The starting design is a 118-residue nanobody directed at a DUF4198 domain-containing protein from Sphingomonadales.

Target sequence: MWRNIAITALIGLSGMQPVSAHAAETYRVQGGLLAQFHIFFDPQKYRDWREGKGGFDEATAVPAKLADVPFLVMVAVGDCKAGANGNCNVTADYTVFDPSGKKVVDNPGRKIWTKAAQREGIVAFSEDPVPAMLQSSDPPGSYRLHVVLHDNNADTTLEMERVLVLEARP

Starting nanobody: EVQLQASGGGLVQPGGSLRLSCAASGIDLEDVLMSWYRQAPGKQREVVATILFLDVTFYQDSVEGRFTISRDMAKNTVYLQMNSLKPEDTAVYFCNALDFGEDADEYWGQGTQVTVSS

Co-folded model of the target and the binder:
């Protein structure tokens, strides 16, 4: 039940930032591939995104009452290279780093899009969305969700990262 | 008004099976996140299984491979199929709906007792 949606990305302009500060990325173009990287707790926000009715999910905090609540990691891609059969072959390696910088998740080779290449300007939503959860027993702080996308037909990669902050219990 | 009616608990031998049902009214399952929780004697309530949109499922490690959460949108009902039951699965089981509003409101069903004993 995948539908292609034209998505207008909004890039915010930020003022001067310290060299060590990084903004969360919800889209990127790299190596000929366009990608979007979102998280969803709320099924209505996911539907709005699919239908182009709202902005992207910009949540950066997991409040205590959403600890132990699973969410869905969604990637959408456009402009992937068609192989000889007309199909793309895009996969993702996910990693998660805890607040101390330790890798706590290593989930390679997840399928993103292996069906027909889309027309220019159209994105395809991941065939294999990934559930994830931050537990109330996990250390509070910043979790970095990192993805490496492989356009295997083009032999190129694209990297993105989201940051989720698990809030301490009051 | 939202109501969650859980049923299907009972007494079963180790290795047996039970199917829990949670009929929802006053909400549509497409708008909420549905979970099964359990509370064993002397323990805190814990999430057992969750069904997300796109029918993506999430399971507690101790039940993965033995329990299956599913839903029937036409009946507005969520199920928990419990196979290969063990004494440590003995608990009161609760269904839960999480509605993502301003405060992420929760709705709870009445518990149904599951007892696994010889």
């Amino acid at each position: 039940m995948w539908r292609n949606i034209a998505i207008t990305a909004l890039i915010g302009l930020s003022g001067m930032q310290p060299v060590s500060a990084h903004a969360a990325e919800t889209y990127r173009v790299q190596g000929g591939l366009l990608a979007q990287f979102h998280i969803f707790f709320d099924p209505q926000k996911y539907r709005d995104w699919r239908e182009g009715k709202g902005g992207f999910d910009e949540a950066t905090a997991v409040p205590a009452k959403l600890a132990d609540v699973p969410f869905l990691v969604m990637v959408a891609v456009g402009d992937c290279k068609a192989g000889a059969n007309g199909n793309c072959n895009v996969t993702a390696d996910y990693t998660v780093f805890d607040p101390s910088g330790k890798k706590v998740v290593d989930n390679p080779g997840r399928k993103i899009w292996t069906k027909a290449a889309q027309r220019e300007g159209i994105v395809a939503f991941s065939e294999d969305p990934v559930p994830a959860m931050l537990q109330s027993s996990d250390p509070p702080g910043s979790y970095r969700l990192h993805v490496v996308l492989h356009d295997n037909n083009a032999d190129t990669t694209l990297e993105m990262e989201r940051v989720l902050v698990l809030e301490a219990r009051p | 008004e939202v109501q969650l009616q859980a049923s299907g608990g009972g007494l079963v031998q180790p290795g047996g099976s039970l199917r829990l049902s949670c009929a929802a009214s006053g909400i549509d399952l497409e708008d909420v996140l549905m979970s099964w929780y359990r509370q064993a004697p002397g323990k805190q309530r814990e999430v057992v299984a969750t069904i997300l949109f796109l029918d993506v499922t999430f399971y507690q490690d101790s039940v993965e491979g033995r329990f299956t959460i599913s839903r029937d949108m036409a009946k507005n009902t969520v199920y928990l199929q419990m196979n290969s039951l063990k004494p440590e699965d003995t608990a009161v089981y609760f269904c839960n709906a999480l509605d993502f509003g301003e405060d992420a409101d929760e709705y709870w069903g009445q518990g149904t007792q599951v007892t696994v004993s010889s």

Residues are numbered sequentially along each chain, without an antibody numbering scheme. All structures and outcomes here are unverified predictions from a structural model, and none has been measured.

The nanobody's CDR2 lies across a largely hydrophobic surface. Its T50, L52, V56 and F58 cover target P70, F71, L72, P131 and M133, while F53 nestles among target F40, P43, Y46 and L72, and L54 leans on Y46. In CDR1, E30 and D31 engage target R47. In CDR3, L98 and F100 meet target V69, F100 also covers target F41 to P43, and D103 makes a backbone hydrogen bond with target K65.

Each mutant is built from and compared with the reference, the best design up to that point. Mutations always refer to the binder.

## Mutant 1: L33R/F53W

L33R/F53W is strongly disfavored by the calculation. Binder L33 only grazes target V69 and P70, while F53 fits against target F40, P43, Y46 and L72. The mutant has no reliable pose, so its contacts are unknown. A charge beside nonpolar residues or an oversized ring could each be responsible.

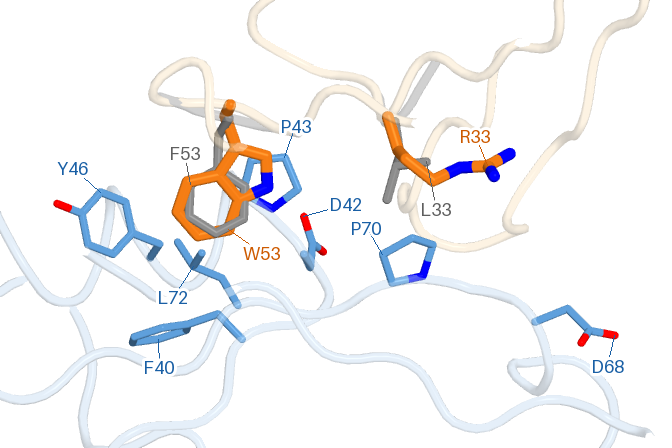
F53W and L33R near target F40, P43, Y46, P70 and L72, with old side chains in gray, new ones in orange and target residues in blue. Only one of the repeated predictions is pictured each time, with dashes for its possible hydrogen bonds; the text goes by what most predictions agree on, which may be fewer bonds.

## Mutant 2: A104G

With A104G, predicted binding is essentially unchanged. This CDR3 alanine brushes target K65 and L66, and glycine keeps only the faint contact with K65. The methyl group seems to contribute little, and the starting design remains the reference.

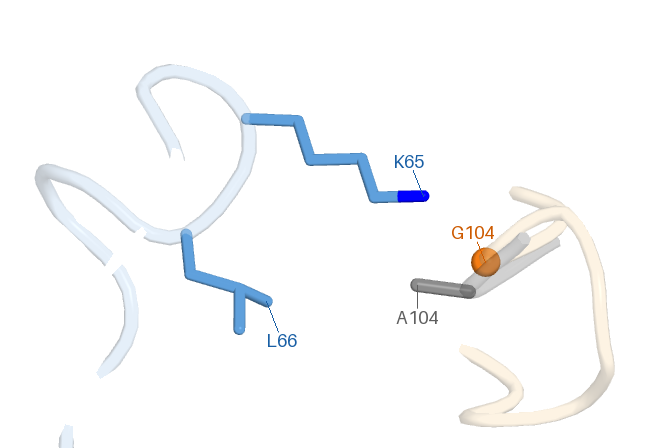
A104G beside target K65 and L66.

## Mutant 3: F53M/F100Y/G101T

The modelled interface improves with F53M/F100Y/G101T, which becomes the reference. Binder M53 meets the same target residues as the phenylalanine did, and its flexible chain may fit them more comfortably. Y100 keeps target F41 and D42 but trades P43 and V69 for L66. Position 101 has no lasting contact before or after. Elsewhere, binder E30 gains a salt bridge to target R47, and binder L33 settles against target P43. The credit cannot be divided among the mutations.

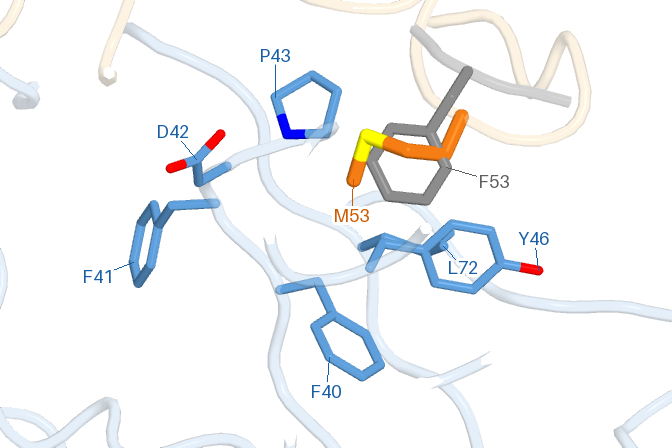
F53M among target F40, F41, D42, P43, Y46 and L72.

## Mutant 4: E30H/T50I/Y100E

E30H/T50I/Y100E sharply reduces predicted binding. The nanobody adopts a different pose: H30 loses the glutamate's salt bridge to target R47, I50 moves from target P70 to P43, Y46 and R47, and E100 pairs with target R50 instead of covering F41, D42 and L66. The new salt bridge apparently cannot make up for the arrangement that is lost.

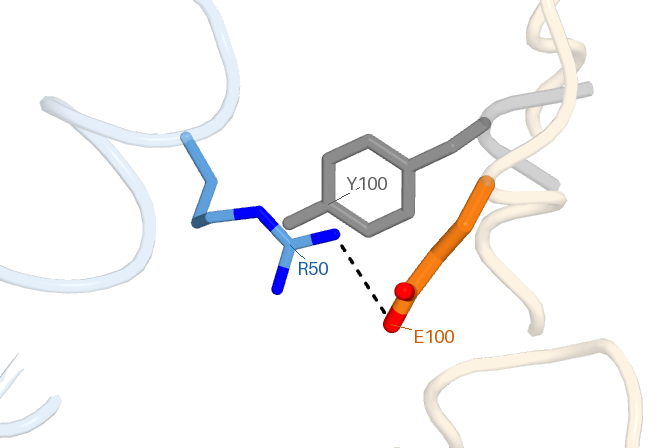
Y100E and target R50, with the old binder laid onto the new pose.

## Mutant 5: E30D/T50L/T57I

The calculation heavily disfavors E30D/T50L/T57I. In the reference, binder E30 pairs with target R47, T50 rests on target P70 and T57 skims target P131. No dependable pose emerges for the mutant. Aspartate keeps the charge with less reach, and leucine may crowd the proline, but both explanations are conjecture.

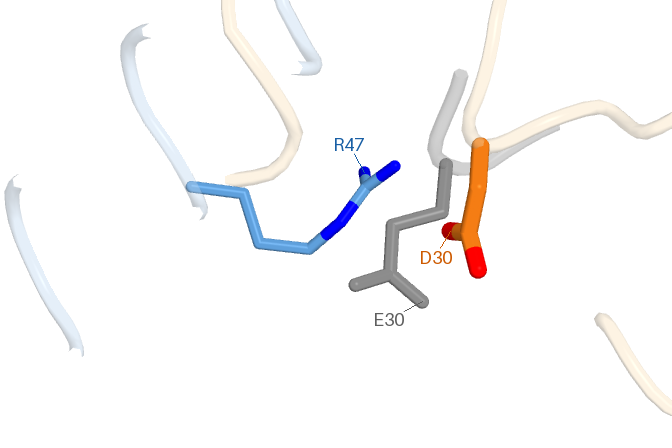
E30D with target R47.

## Mutant 6: Y59E/E102V

Predicted binding improves with Y59E/E102V, and this mutant is the new reference. Neither position, in CDR2 and CDR3 respectively, holds a steady contact with the target before or after. Binder L52 gains packing against target P131, and binder E64 forms a salt bridge to target R3. The effect may be indirect, since contacts at the mutated sites do not explain it.

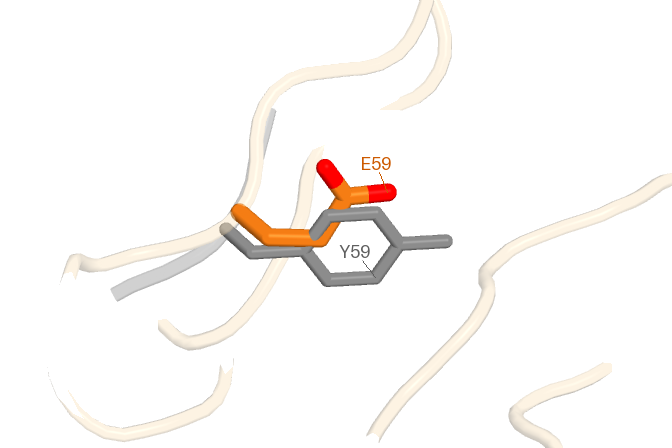
Y59E, with no target residue close enough to be drawn.

## Mutant 7: E30F/L54F

Under E30F/L54F, the modelled interface deteriorates badly. Phenylalanine cannot reproduce the salt bridge from binder E30 to target R47, and at 54 it puts a rigid ring where leucine lay against target Y46. The mutant cannot be placed with confidence, leaving it unclear which change does more harm.

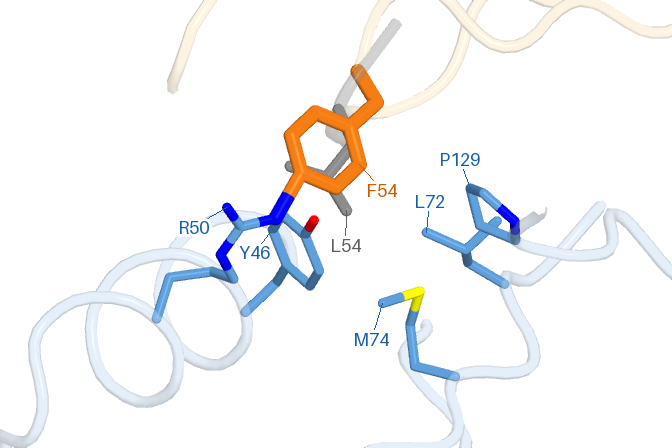
L54F near target Y46, R50, L72, M74 and P129.

## Mutant 8: M53F/Y100F

M53F/Y100F, which restores two starting residues, greatly reduces predicted binding. The local contacts change little: F53 has the same target partners as methionine, and F100 keeps target F41 and D42 while exchanging P43 for L66. Further away, binder D31, L52 and E64 lose contacts with target Q44, P131 and R3, respectively. Because T101 is still present, this suggests that M53, Y100 or both matter in their own right, perhaps by influencing how the whole binder sits.

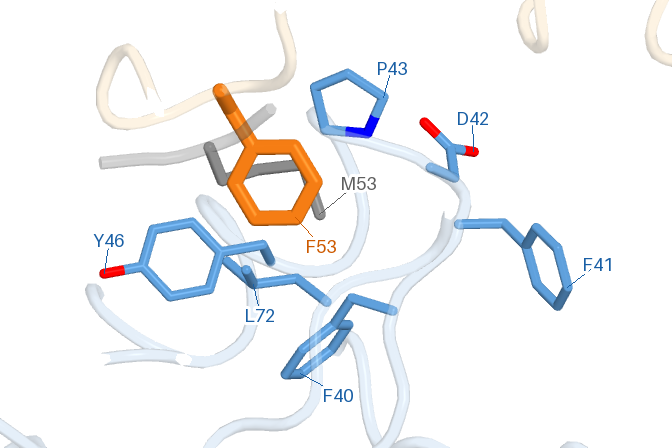
M53F among target F40, F41, D42, P43, Y46 and L72.

## Mutant 9: L54E

L54E is favored by the calculation and is carried into the reference. Leucine simply rested against target Y46. Glutamate preserves that packing, adds a hydrogen bond to the tyrosine and forms a salt bridge with target R50. As the only mutation, it can take the credit, probably because its carbon chain and charged tip suit this partly polar helix face. The gain comes despite the loss of the bridge between binder E64 and target R3.

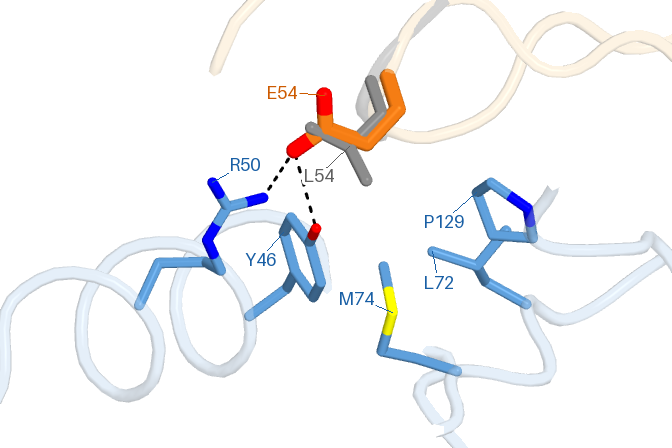
L54E near target Y46, R50, L72, M74 and P129.

## Mutant 10: D31E/Y100S

Predicted binding falls steeply with D31E/Y100S. Binder D31 has a backbone hydrogen bond with target Q44 and a salt bridge to R47, whereas the longer E31 only skims P43 and Q44. S100 hydrogen bonds to the backbone of target F41 and still meets D42, but gives up the tyrosine's packing on P43 and L66. Binder L52 also loses target F71. Keeping a charge or a hydroxyl seems insufficient when the shape changes.

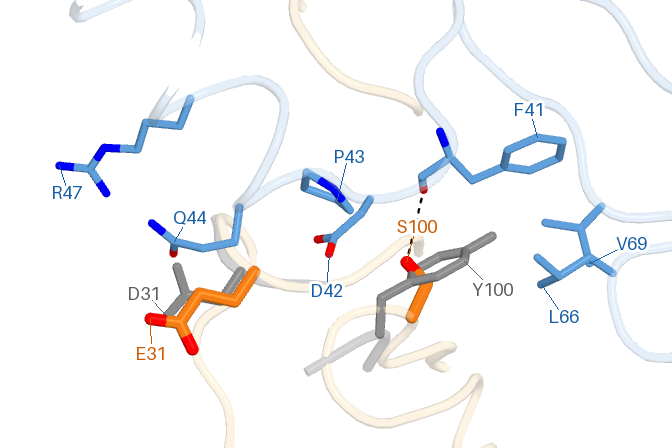
Y100S and D31E near target F41, D42, P43, Q44, R47, L66 and V69.

## Mutant 11: E54F/F58M/L98D

E54F/F58M/L98D causes a large deterioration of the modelled interface. The pose shifts, and F54, unable to make the glutamate's polar bonds to target Y46 and R50, enters the target patch around F40, P43 and L72 that binder M53 fills in the reference. M58 leaves target P70, P131 and M133 for P129, and D98 loses the leucine's contact with target V69. Generous packing by one residue does not appear to offset these losses.

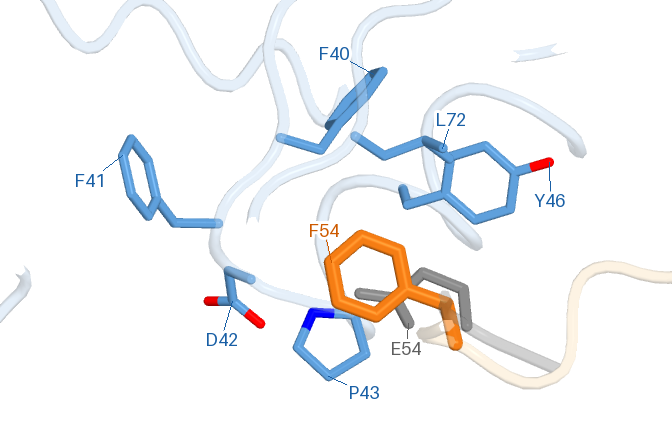
E54F among target F40, F41, D42, P43, Y46 and L72, with the old binder laid onto the new pose.

## Mutant 12: E54L/Y100G

E54L/Y100G is disfavored by a wide margin in the calculation. L54 lies against target Y46 and P129 but lacks the hydrogen bond to Y46 and the salt bridge to R50. G100, with no side chain, barely reaches target F41, D42, P43 and L66. Binder D31 also lets go of target Q44, and binder L52 of target P131. Removing the ring probably compounds the cost of losing the glutamate.

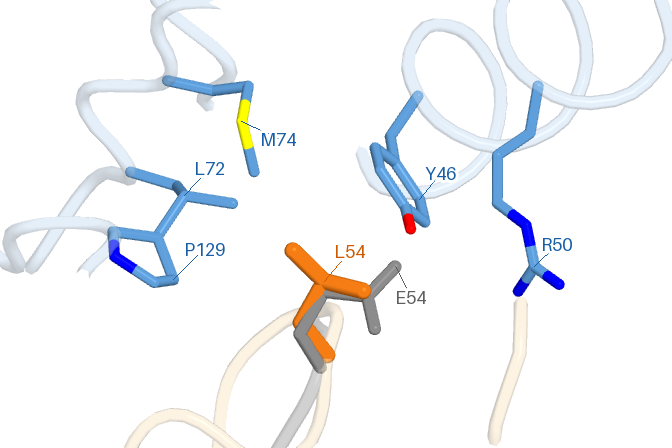
E54L near target Y46, R50, L72, M74 and P129.

## Mutant 13: E54L/Y100I/V102R

For E54L/Y100I/V102R, predicted binding is reduced. Binder L54 again offers target Y46 only packing. I100 retains target F41, D42 and L66 but loses P43, and R102, like valine, finds no steady partner. Binder T101 gains hydrogen bonds to target D42 and Q44. These bonds and the bulk of isoleucine may explain why the drop is smaller than with E54L/Y100G.

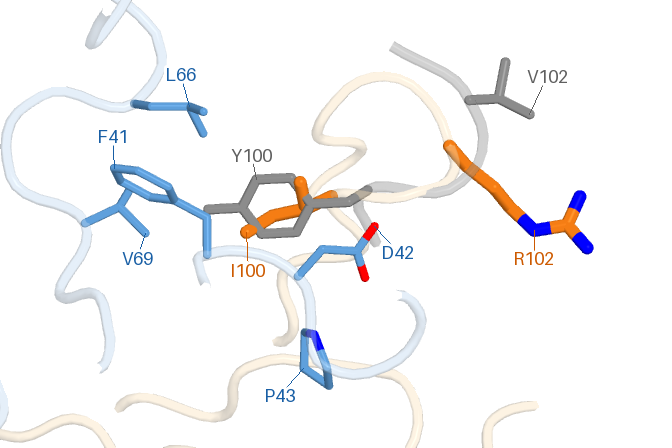
Y100I and V102R near target F41, D42, P43, L66 and V69.

## Mutant 14: V32F/Y100I

The modelled interface deteriorates with V32F/Y100I. In CDR1, F32 only brushes target P43, just as valine did. I100 keeps target F41 and D42 but loses P43 and L66. Binder D31 loses its backbone hydrogen bond with target Q44, and binder L52 slips off target F71. Isoleucine seems an incomplete substitute for the broad tyrosine ring, although V32F may share the blame.

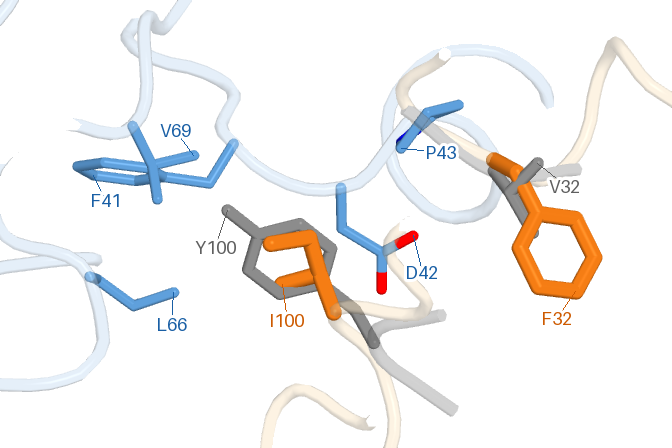
Y100I and V32F near target F41, D42, P43, L66 and V69.

## Mutant 15: V56P/Y100G

V56P/Y100G lowers predicted binding drastically. Binder V56 sits against target L72, P129 and P131, and Y100 covers target F41 to P43 and L66. The mutant's placement is too uncertain to read contacts from. Proline may distort the CDR2 backbone, while glycine removes the side chain at a main CDR3 contact.

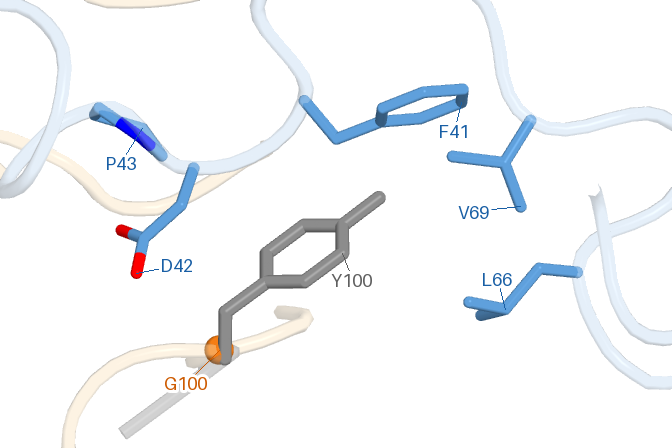
Y100G near target F41, D42, P43, L66 and V69, with the mutant laid onto the earlier design's pose.

## Mutant 16: M53I/F58M/T101F

The calculation strongly disfavors M53I/F58M/T101F. Binder I53 keeps target P43, Y46 and L72 but misses F40, perhaps because it is shorter than methionine. M58 retains the phenylalanine's target partners and adds A132, while position 101 swaps a glancing contact with target Q44 for one with D42. Binder D31 loses its backbone hydrogen bond with target Q44, and binder V56 loses target P129. No single mutation can be blamed.

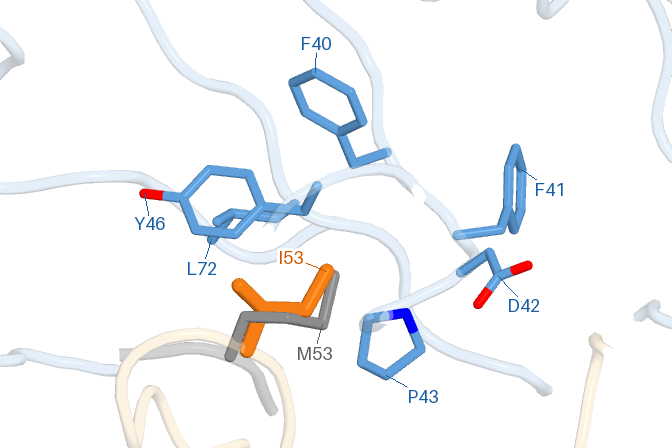
M53I among target F40, F41, D42, P43, Y46 and L72, with the old binder laid onto the new pose.

## Mutant 17: V32Q/L33Y/F58M

With V32Q/L33Y/F58M, predicted binding is much reduced. Binder Q32 stays marginal to target P43, and M58 again adds target A132. Y33 does far more than leucine, packing against target F41, P43, V69 and P70 and hydrogen bonding to the backbones of F41 and P70. Binder L52 gains target L72 but loses P131, and binder D31 parts from target Q44. The tyrosine may wedge its neighbors out of position, or the loss of the ring at 58 may be costly.

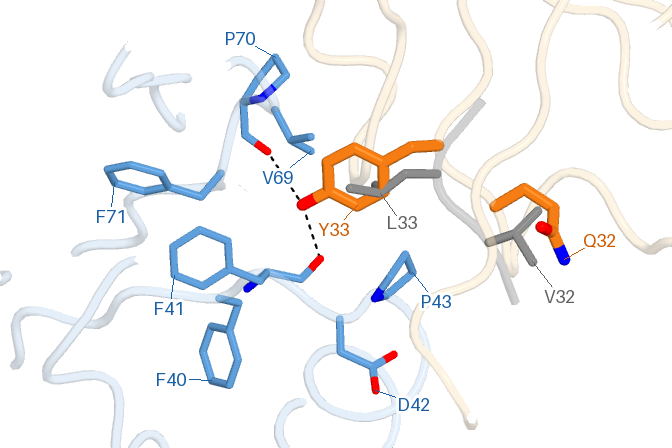
L33Y and V32Q near target F40, F41, D42, P43, V69, P70 and F71.

## The best design and what the target wants

The best design is mutant 9, which carries F53M/L54E/Y59E/F100Y/G101T/E102V. Its interface is confidently modelled, and its predicted binding is greatly improved over the start.

Final nanobody: EVQLQASGGGLVQPGGSLRLSCAASGIDLEDVLMSWYRQAPGKQREVVATILMEDVTFEQDSVEGRFTISRDMAKNTVYLQMNSLKPEDTAVYFCNALDYTVDADEYWGQGTQVTVSS

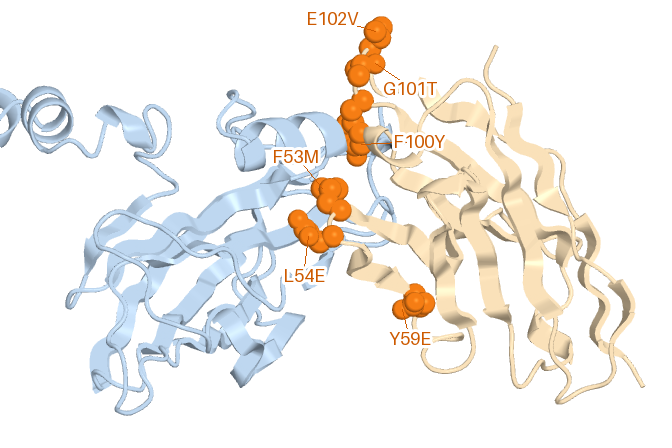
The final complex, with the target in pale blue, the binder in pale orange and side chains that differ from the start as orange spheres.

The predictions favor a hydrophobic core bordered by well-placed acids. Binder L52, V56 and F58 supply nonpolar cover for target P70 to L72, P129, P131 and M133, with the small T50 against P70 and L98 against V69. Flexible methionine at binder 53 suits the patch formed by target F40, P43, Y46 and L72. Tyrosine at binder 100 spans target F41 to P43 and L66, while binder D103 keeps its backbone hydrogen bond with target K65.

Along the target's helix, the calculation favors binder E30 and D31 facing R47, with D31 also meeting Q44, and E54 facing Y46 and R50. Glutamate at 54 has the firmest support, since it is an improvement tested alone.

The predictions argue against removing or resizing those acids, shrinking the side chain at binder 100, and putting methionine at 58 or larger residues at 33 and 50, although these warnings come from combined mutations. They also give no reason to chase extra contacts for their own sake, since several disfavored mutants gain new ones while losing established ones nearby.